The target is N-acetylmuramoyl-L-alanine amidase from Burkholderiaceae.

Target sequence: MTKLTADSVVYIVVHCSNTKPRQKVDKAYMERIHRLKGRLWIGYHYVLDRKGNIETGRALDQIGGHAPGFDNKSIGICMAGGLDQAGNRADNFTEVQRENLLQLVAVLHRQFPQAIVVGHRDLPNAKTECPNFDVKQFLQESGYVQPIHGAN

Starting binder: QSEEELKEELVERLTDEQFREESDRFYEEIKDRPGLTEEQLGNISIKEFIDYWLETDPSGFSEEVKEIARRMIERERQ

The predicted pose of the binder on its target:
């Protein structure tokens, strides 16, 4: 089994924690969630908390555990949030989270120049609404130009 | 007591620092083990970690936590 490389990473997958706006959600929180699911290590490469702080999870050459069927060709980013206070799915990420996501993606594209940034729900055959916002539309509206890959 | 309940109790009793420190030590011990793929390494379960951890007698867990972990291991073998 090979590690992730510049050529093997074709997706940067954005997830959310499915948590409410007032919950304190950071790397340690997500580590605990993954441990409760029986995993030893956090599955994401990055976690962005509600204040926009970026914490590192798995090393960028390690295969993640965030997108079944795609872990060996992707980088995983978790954005804290994705629910409103009543617990319904919501696009309520903070402005600083959005700004820092753009910066993180730009840095990652220097290392993985062919990767396409998508939401988890945008992966082929996905059965999820995660990350509860339209990542591709957000990047487009922000003027961020992505690499072009084959449609299929 | 179910395996799931034992796991939840174990996770609840460890601090994040204790868990990370011990799991990082475990990673360094096993990462170069022959026959272990990167996918297998990234998907190692809490049970596999606890099995290793109990054999090496680490200082990071209380005796109560160690007893919970022993019961979890014994149930798996039955």
């Amino acid at each position: 089994m090979t590690k992730l490389t510049a050529d093997s990473v074709v997706y940067i997958v954005v997830h959310c924690s499915n948590t409410k706006p007032r919950q304190k959600v950071d790397k340690a929180y997500m580590e605990r969630i993954h441990r409760l699911k029986g995993r030893l290590w956090i599955g994401y490469h990055y976690v962005l908390d509600r204040k926009g702080n970026i914490e590192t999870g798995r090393a960028l050459d390690q295969i993640g555990g965030h997108a079944p069927g795609f872990d060996n060709k992707s980088i995983g980013i978790c954005m804290a949030g994705g629910l409103d206070q009543a617990g319904n799915r919501a696009d309520n990420f903070t402005e600083v989270q959005r700004e820092n996501l753009l910066q993180l993606v730009a840095v990652l594209h220097r290392q993985f120049p062919q990767a396409i940034v998508v939401g988890h729900r945008d992966l082929p055959n996905a059965k999820t609404e995660c990350p509860n916002f339209d990542v591709k539309q957000f990047l487009q509206e922000s003027g961020y130009v992505q690499p072009i890959h084959g449609a299929n | 007591q179910s395996e799931e309940e034992l796991k939840e109790e174990l996770v609840e009793r460890l601090t994040d620092e204790q868990f990370r420190e011990e799991s990082d030590r475990f990673y360094e011990e096993i990462k170069d083990r022959p026959g272990l793929t990167e996918e297998q390494l990234g998907n190692i379960s809490i049970k596999e970690f606890i099995d290793y951890w109990l054999e090496t007698d680490p200082s990071g867990f209380s005796e109560e936590v160690k007893e919970i972990a022993r019961r979890m291991i014994e149930r798996e073998r039955q």

All structures and effects on binding described here are computed predictions, not measurements.

## Step 1: F19I+I44V+F49Y

In the starting binder, our first template, F19 and F49 touch target L40, while I44 hydrogen-bonds to that leucine's backbone. What does reshaping all three do?

Result: Computed binding goes down sharply, with no reliable placement of the binder. The fit around target L40 may be shape-sensitive.

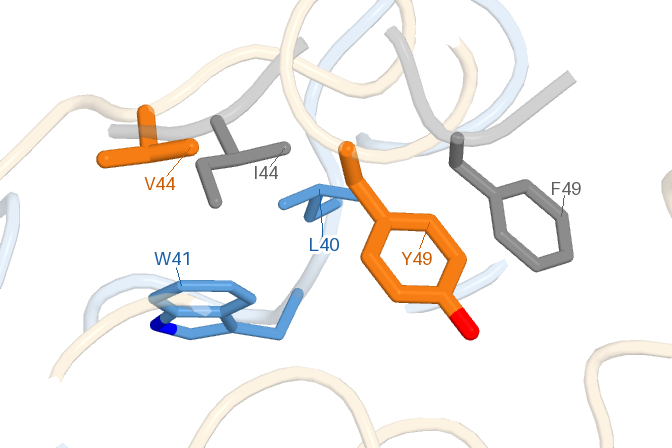
I44V+F49Y beside target L40 and W41, with old side chains gray, new ones orange and target residues blue. In every panel, a dashed line is a polar contact in that particular model; the text goes by what most predictions agree on, which may be fewer bonds.

## Step 2: E4Q+D16I+Y27I

Binder E4 grazes target L36, D16 forms salt bridges with target R32 and R35, and Y27 meets target W41 and Q62. How do a glutamine and two isoleucines compare?

Result: Computed binding falls a long way, leaving the pose uncertain. Isoleucine can supply neither D16's charge nor Y27's hydroxyl, which may contribute.

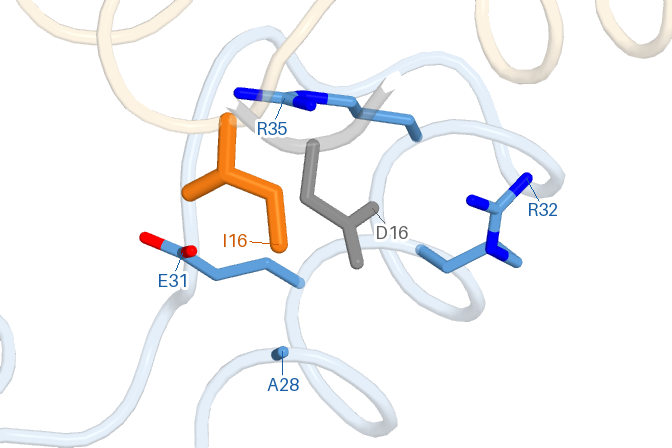
D16I near target E31, R32 and R35.

## Step 3: R20Q+I44V+S45M

Binder R20 pairs with target E31, while loop residues I44 and S45 lie beside target L40. What happens when helix and loop change together?

Result: There is a large drop in computed binding and no dependable pose. A lost salt bridge or a disturbed loop could be responsible.

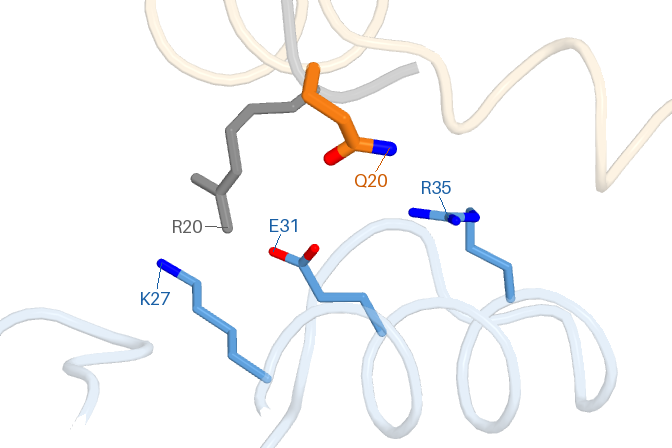
R20Q, overlaid on the template's pose, near target K27, E31 and R35.

## Step 4: S23A

S23, on the binder's second helix, rests against target L40. Does its hydroxyl matter?

Result: Computed binding goes down, and the placement becomes uncertain. Alanine is also small, so serine probably offers more than compactness, though its contacts don't reveal what.

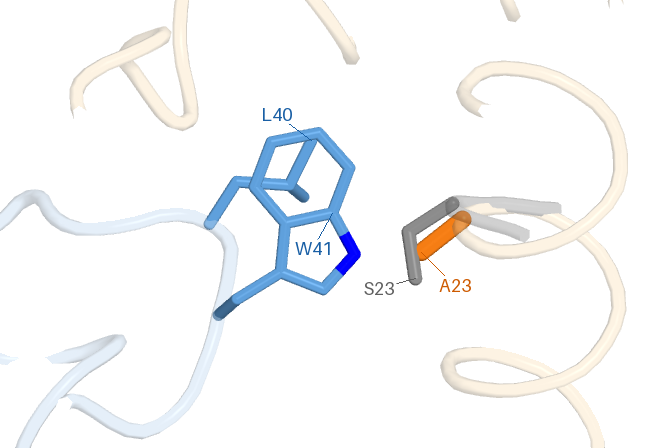
S23A beside target L40 and W41.

## Step 5: F19Y+Y27R+E38K

Binder F19 touches target R35 and L40, Y27 leans on target W41, and E38 meets target M1. How do an added hydroxyl and two positive side chains fare?

Result: Computed binding drops steeply, without a trustworthy pose. Extra positive charge may suit this arginine-rich surface poorly.

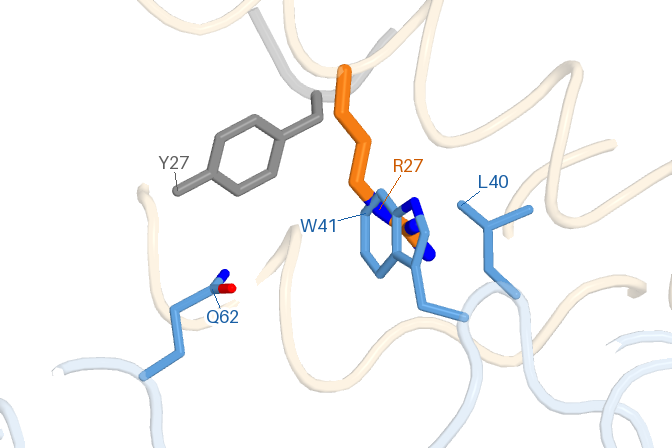
Y27R, overlaid on the template's pose, near target L40, W41 and Q62.

## Step 6: E4N+F19L+F26N

Binder E4 brushes target L36, and F19 and F26 both contact target L40. What if all three get smaller?

Result: Computed binding is far lower, and the pose is unresolved. Removing two rings plausibly strips hydrophobic cover from target L40.

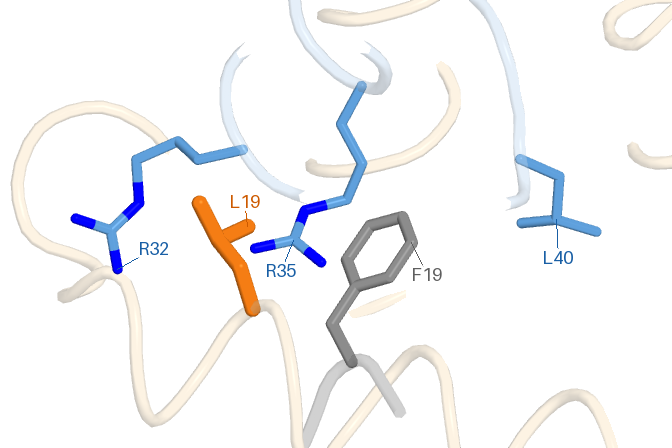
F19L, overlaid on the template's pose, near target R32, R35 and L40.

## Step 7: S23I+T37M+I44V

Binder S23 and I44 both meet target L40, while T37 has no consistent partner. What do three nonpolar replacements bring?

Result: Computed binding goes down heavily, with no clear pose. Isoleucine, like alanine, removes S23's hydroxyl and may also crowd the site, but its effect isn't isolated.

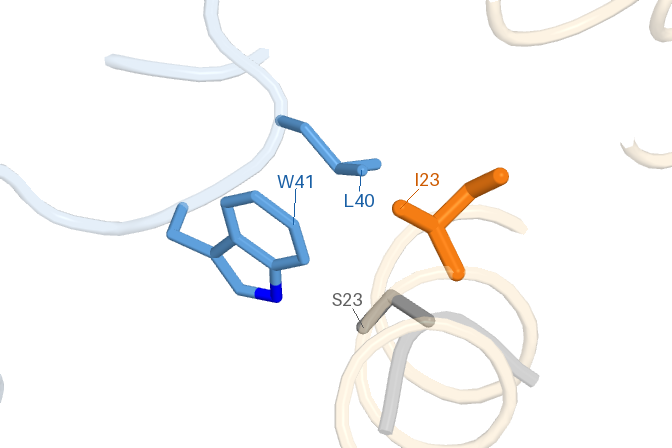
S23I, overlaid on the template's pose, beside target L40 and W41.

## Step 8: K7M+E22G+D24S

Binder K7 touches target L36 and hydrogen-bonds to its backbone, E22 has no regular contact, and D24 skims target W41. What follows from removing these three charges?

Result: Computed binding goes up, and this becomes the template. M7 lightly touches target R35, L36 and G38, while G22 and S24 make no lasting contact. Binder R20 also no longer sits close to target K27, possibly easing repulsion. No single change can take the credit.

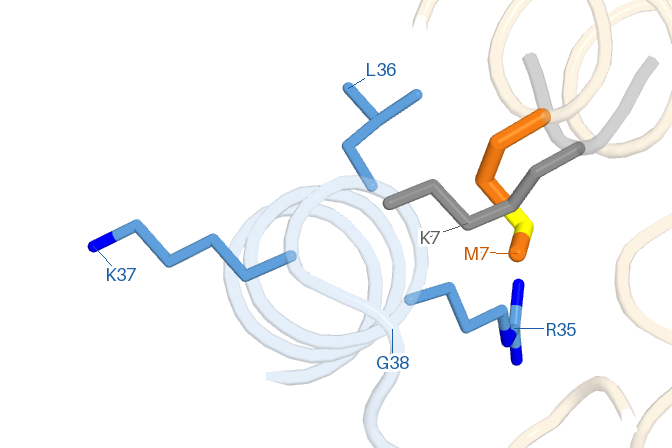
K7M near target R35, L36, K37 and G38.

## Step 9: E8R

E8, on the binder's first helix, lies against target L36. Does reversing its charge matter?

Result: Computed binding is about level, so the template stays. R8 still touches target L36, suggesting that either side chain's nonpolar stem can serve.

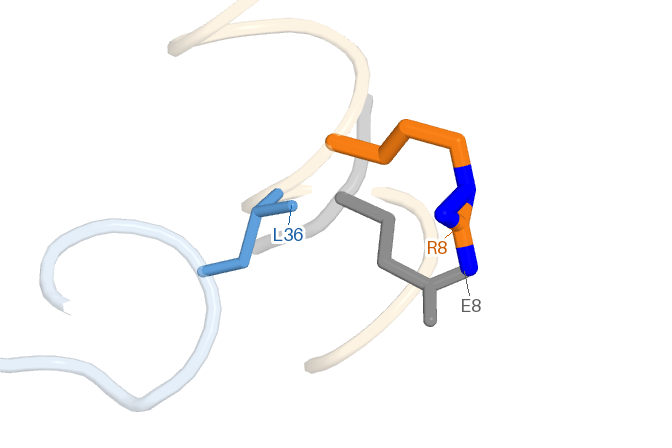
E8R beside target L36.

## Step 10: F26I+Y27M+N43S

Binder F26 and Y27 cover target L40 and W41 respectively, and N43 hydrogen-bonds to target R39. How do smaller side chains perform here?

Result: Computed binding plunges, and no reliable pose emerges. Hydrophobic character alone may not replace broad aromatic faces, although N43S could also contribute.

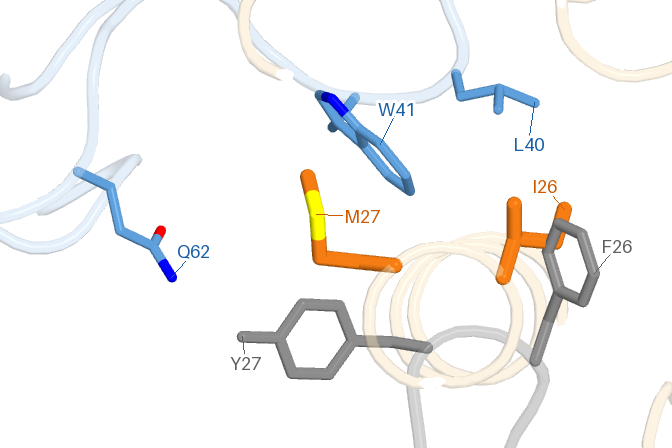
F26I+Y27M near target L40, W41 and Q62.

## Step 11: N43Q

Binder N43 hydrogen-bonds to target R39 from the third helix. What does lengthening it by one carbon do?

Result: Computed binding hardly moves, and the template keeps N43. Q43 trades the bond for glancing contacts with target G64, G65 and D71, so that bond appears dispensable.

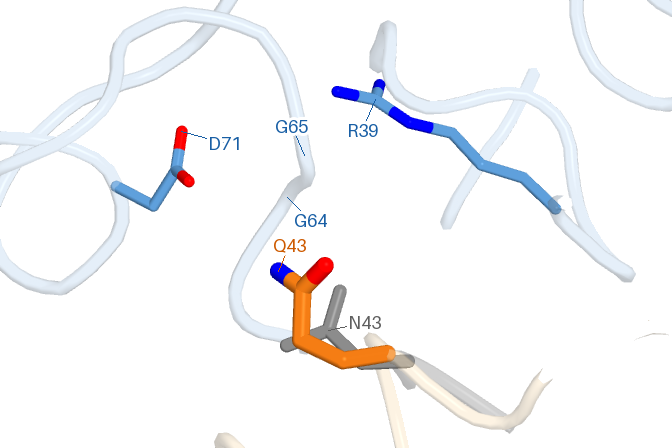
N43Q near target R39, G64, G65 and D71.

## Step 12: R20M

Binder R20 forms a salt bridge with target E31 but also sits near the positive target R35. Is a neutral residue preferable?

Result: Computed binding goes down. M20 finds no stable partner, suggesting that the salt bridge outweighs the nearby repulsion.

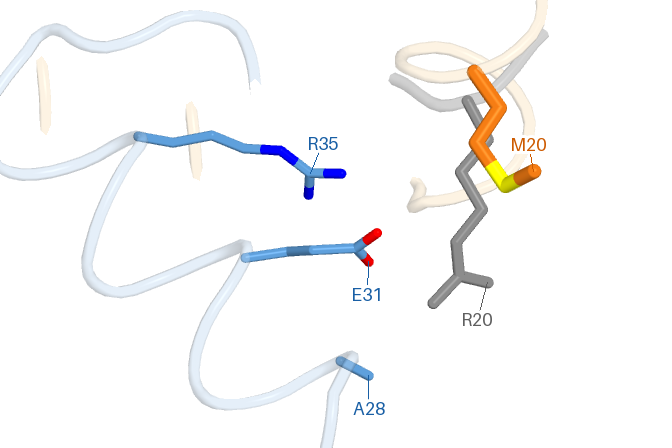
R20M near target A28, E31 and R35.

## Step 13: T37V

T37, in a binder loop, only grazes target M1. What happens when a methyl replaces its hydroxyl?

Result: Computed binding falls sharply, and the pose becomes uncertain. So faint a contact doesn't explain this; the hydroxyl may instead stabilize the start of the binder's third helix.

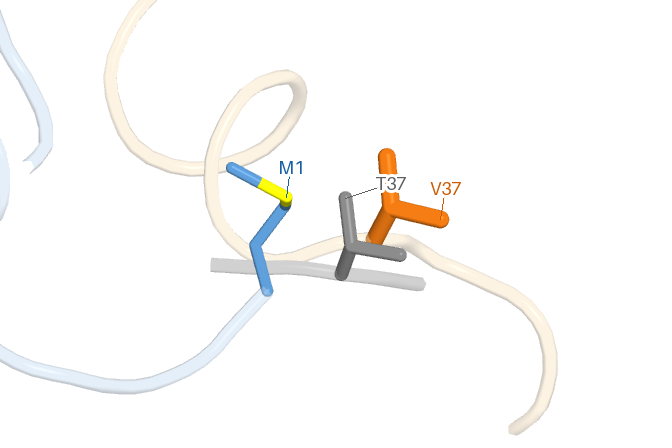
T37V, overlaid on the template's pose, near target M1.

## Step 14: V11R+D16N+E39V

Binder V11 nestles against target R35 and L36, D16 pairs with target R32 and R35, and E39 has no regular partner. How does a shift toward positive charge play out?

Result: The loss in computed binding is large, with no dependable placement. Adding arginine while removing an acid beside target R35 may turn attraction into repulsion.

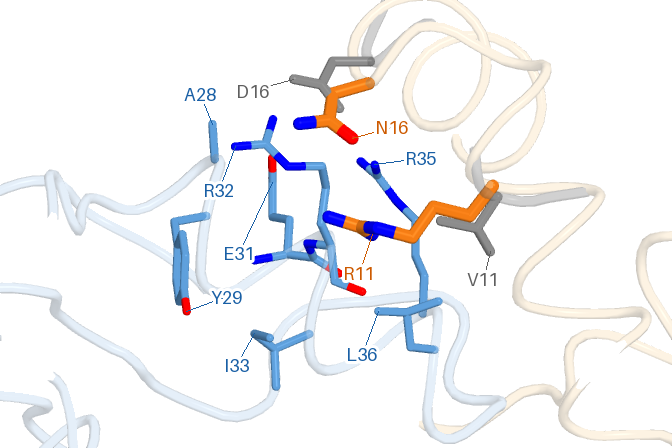
V11R+D16N, overlaid on the template's pose, near target R32, R35 and L36.

## Step 15: V11W+Y27F+E38D

In this template, V11 contacts target R35 and L36, Y27 target W41, and E38 target K3. What comes of enlarging the first and trimming the others?

Result: Computed binding goes far down, leaving the pose unclear. Tryptophan may be too bulky, or the trimmed side chains may fall short of their partners.

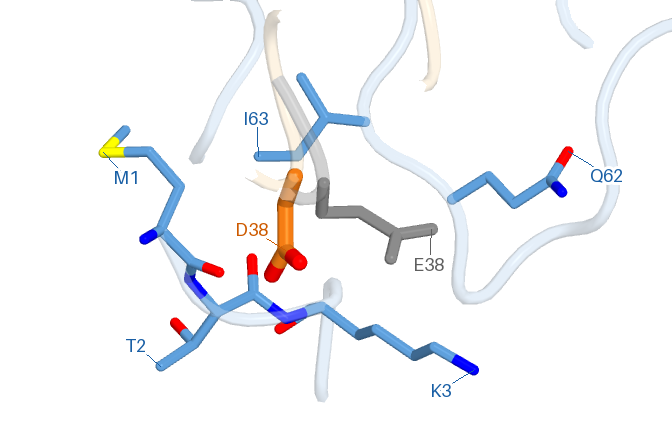
E38D, overlaid on the template's pose, near target M1, K3 and I63.

## Step 16: E8R+Q40E+I46V

Binder E8 touches target L36, and Q40 has no consistent contact. Binder I46 lies against target R35, G38 and R39, with a backbone hydrogen bond to G38. How do these changes combine?

Result: Computed binding rises, and all three enter the template. R8 still meets target L36, E40 has no steady partner, and V46 keeps the backbone bond but loses touch with target R39. E8R alone makes little difference, which points toward the other changes or the combination, though the contacts offer no clear explanation.

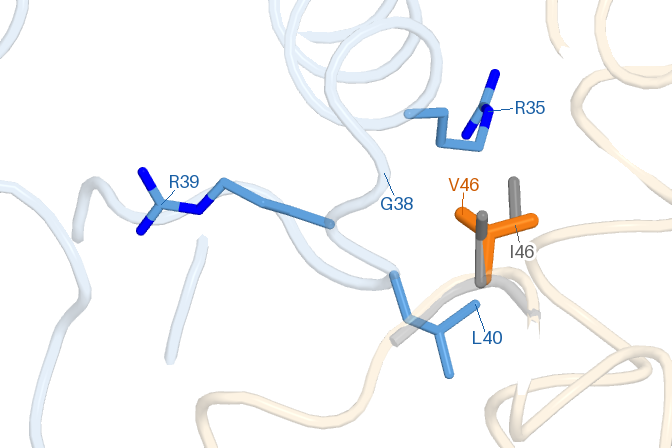
I46V beside target R35, G38, R39 and L40.

## Step 17: E3A

E3, early in the binder's first helix, has no lasting contact with the target. Does alanine there make a difference?

Result: Computed binding goes up a great deal, making this the template. A3 has no lasting contact either. Elsewhere, binder M7 settles against target G38 and F19 regains target L40, although R20 approaches the like-charged target R35. Alanine favors helices and may act indirectly, by adjusting how the binder sits.

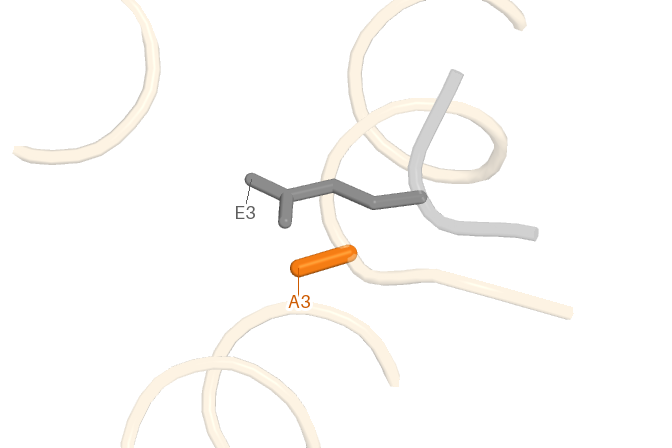
E3A, with the previous binder overlaid on the new pose and no target residue close enough to draw.

## What this target wants

The best design carries E3A+K7M+E8R+E22G+D24S+Q40E+I46V. Its computed binding is far above the starting binder's, and its interface is confidently predicted.

Final binder: QSAEELMRELVERLTDEQFREGSSRFYEEIKDRPGLTEEELGNISVKEFIDYWLETDPSGFSEEVKEIARRMIERERQ

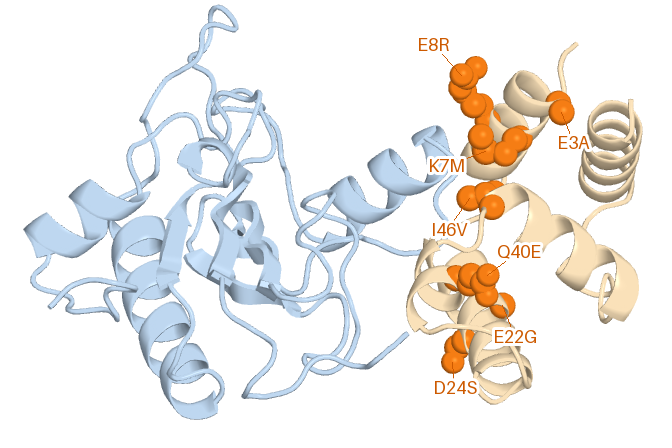
The final complex, with the target pale blue, the binder pale orange and side chains that differ from the start as orange spheres.

The predictions favor aromatic residues at binder positions 19, 26, 27 and 49 around target L40 and W41, with serine at 23 among them. They also favor complementary charges: binder D16 against target R32 and R35, and binder R20 against target E31. Compact hydrophobic residues at binder 11 and 46 sit against target R35, and binder E38 reaches target K3 and I63. Backbone hydrogen bonds from binder L41, G42, I44 and V46 go to target W41, R58, L40 and G38 respectively.

Single changes support keeping the binder's R20, S23 and T37 and placing alanine at position 3. Replacing its interface aromatics, neutralizing D16, enlarging V11 or shortening I44 also looks unfavorable, though that evidence comes only from combined changes. Binder positions 8 and 43 tolerate the alternatives tried, and the predicted gains come from designs that keep the aromatic cluster and salt bridges while changing the residues around them.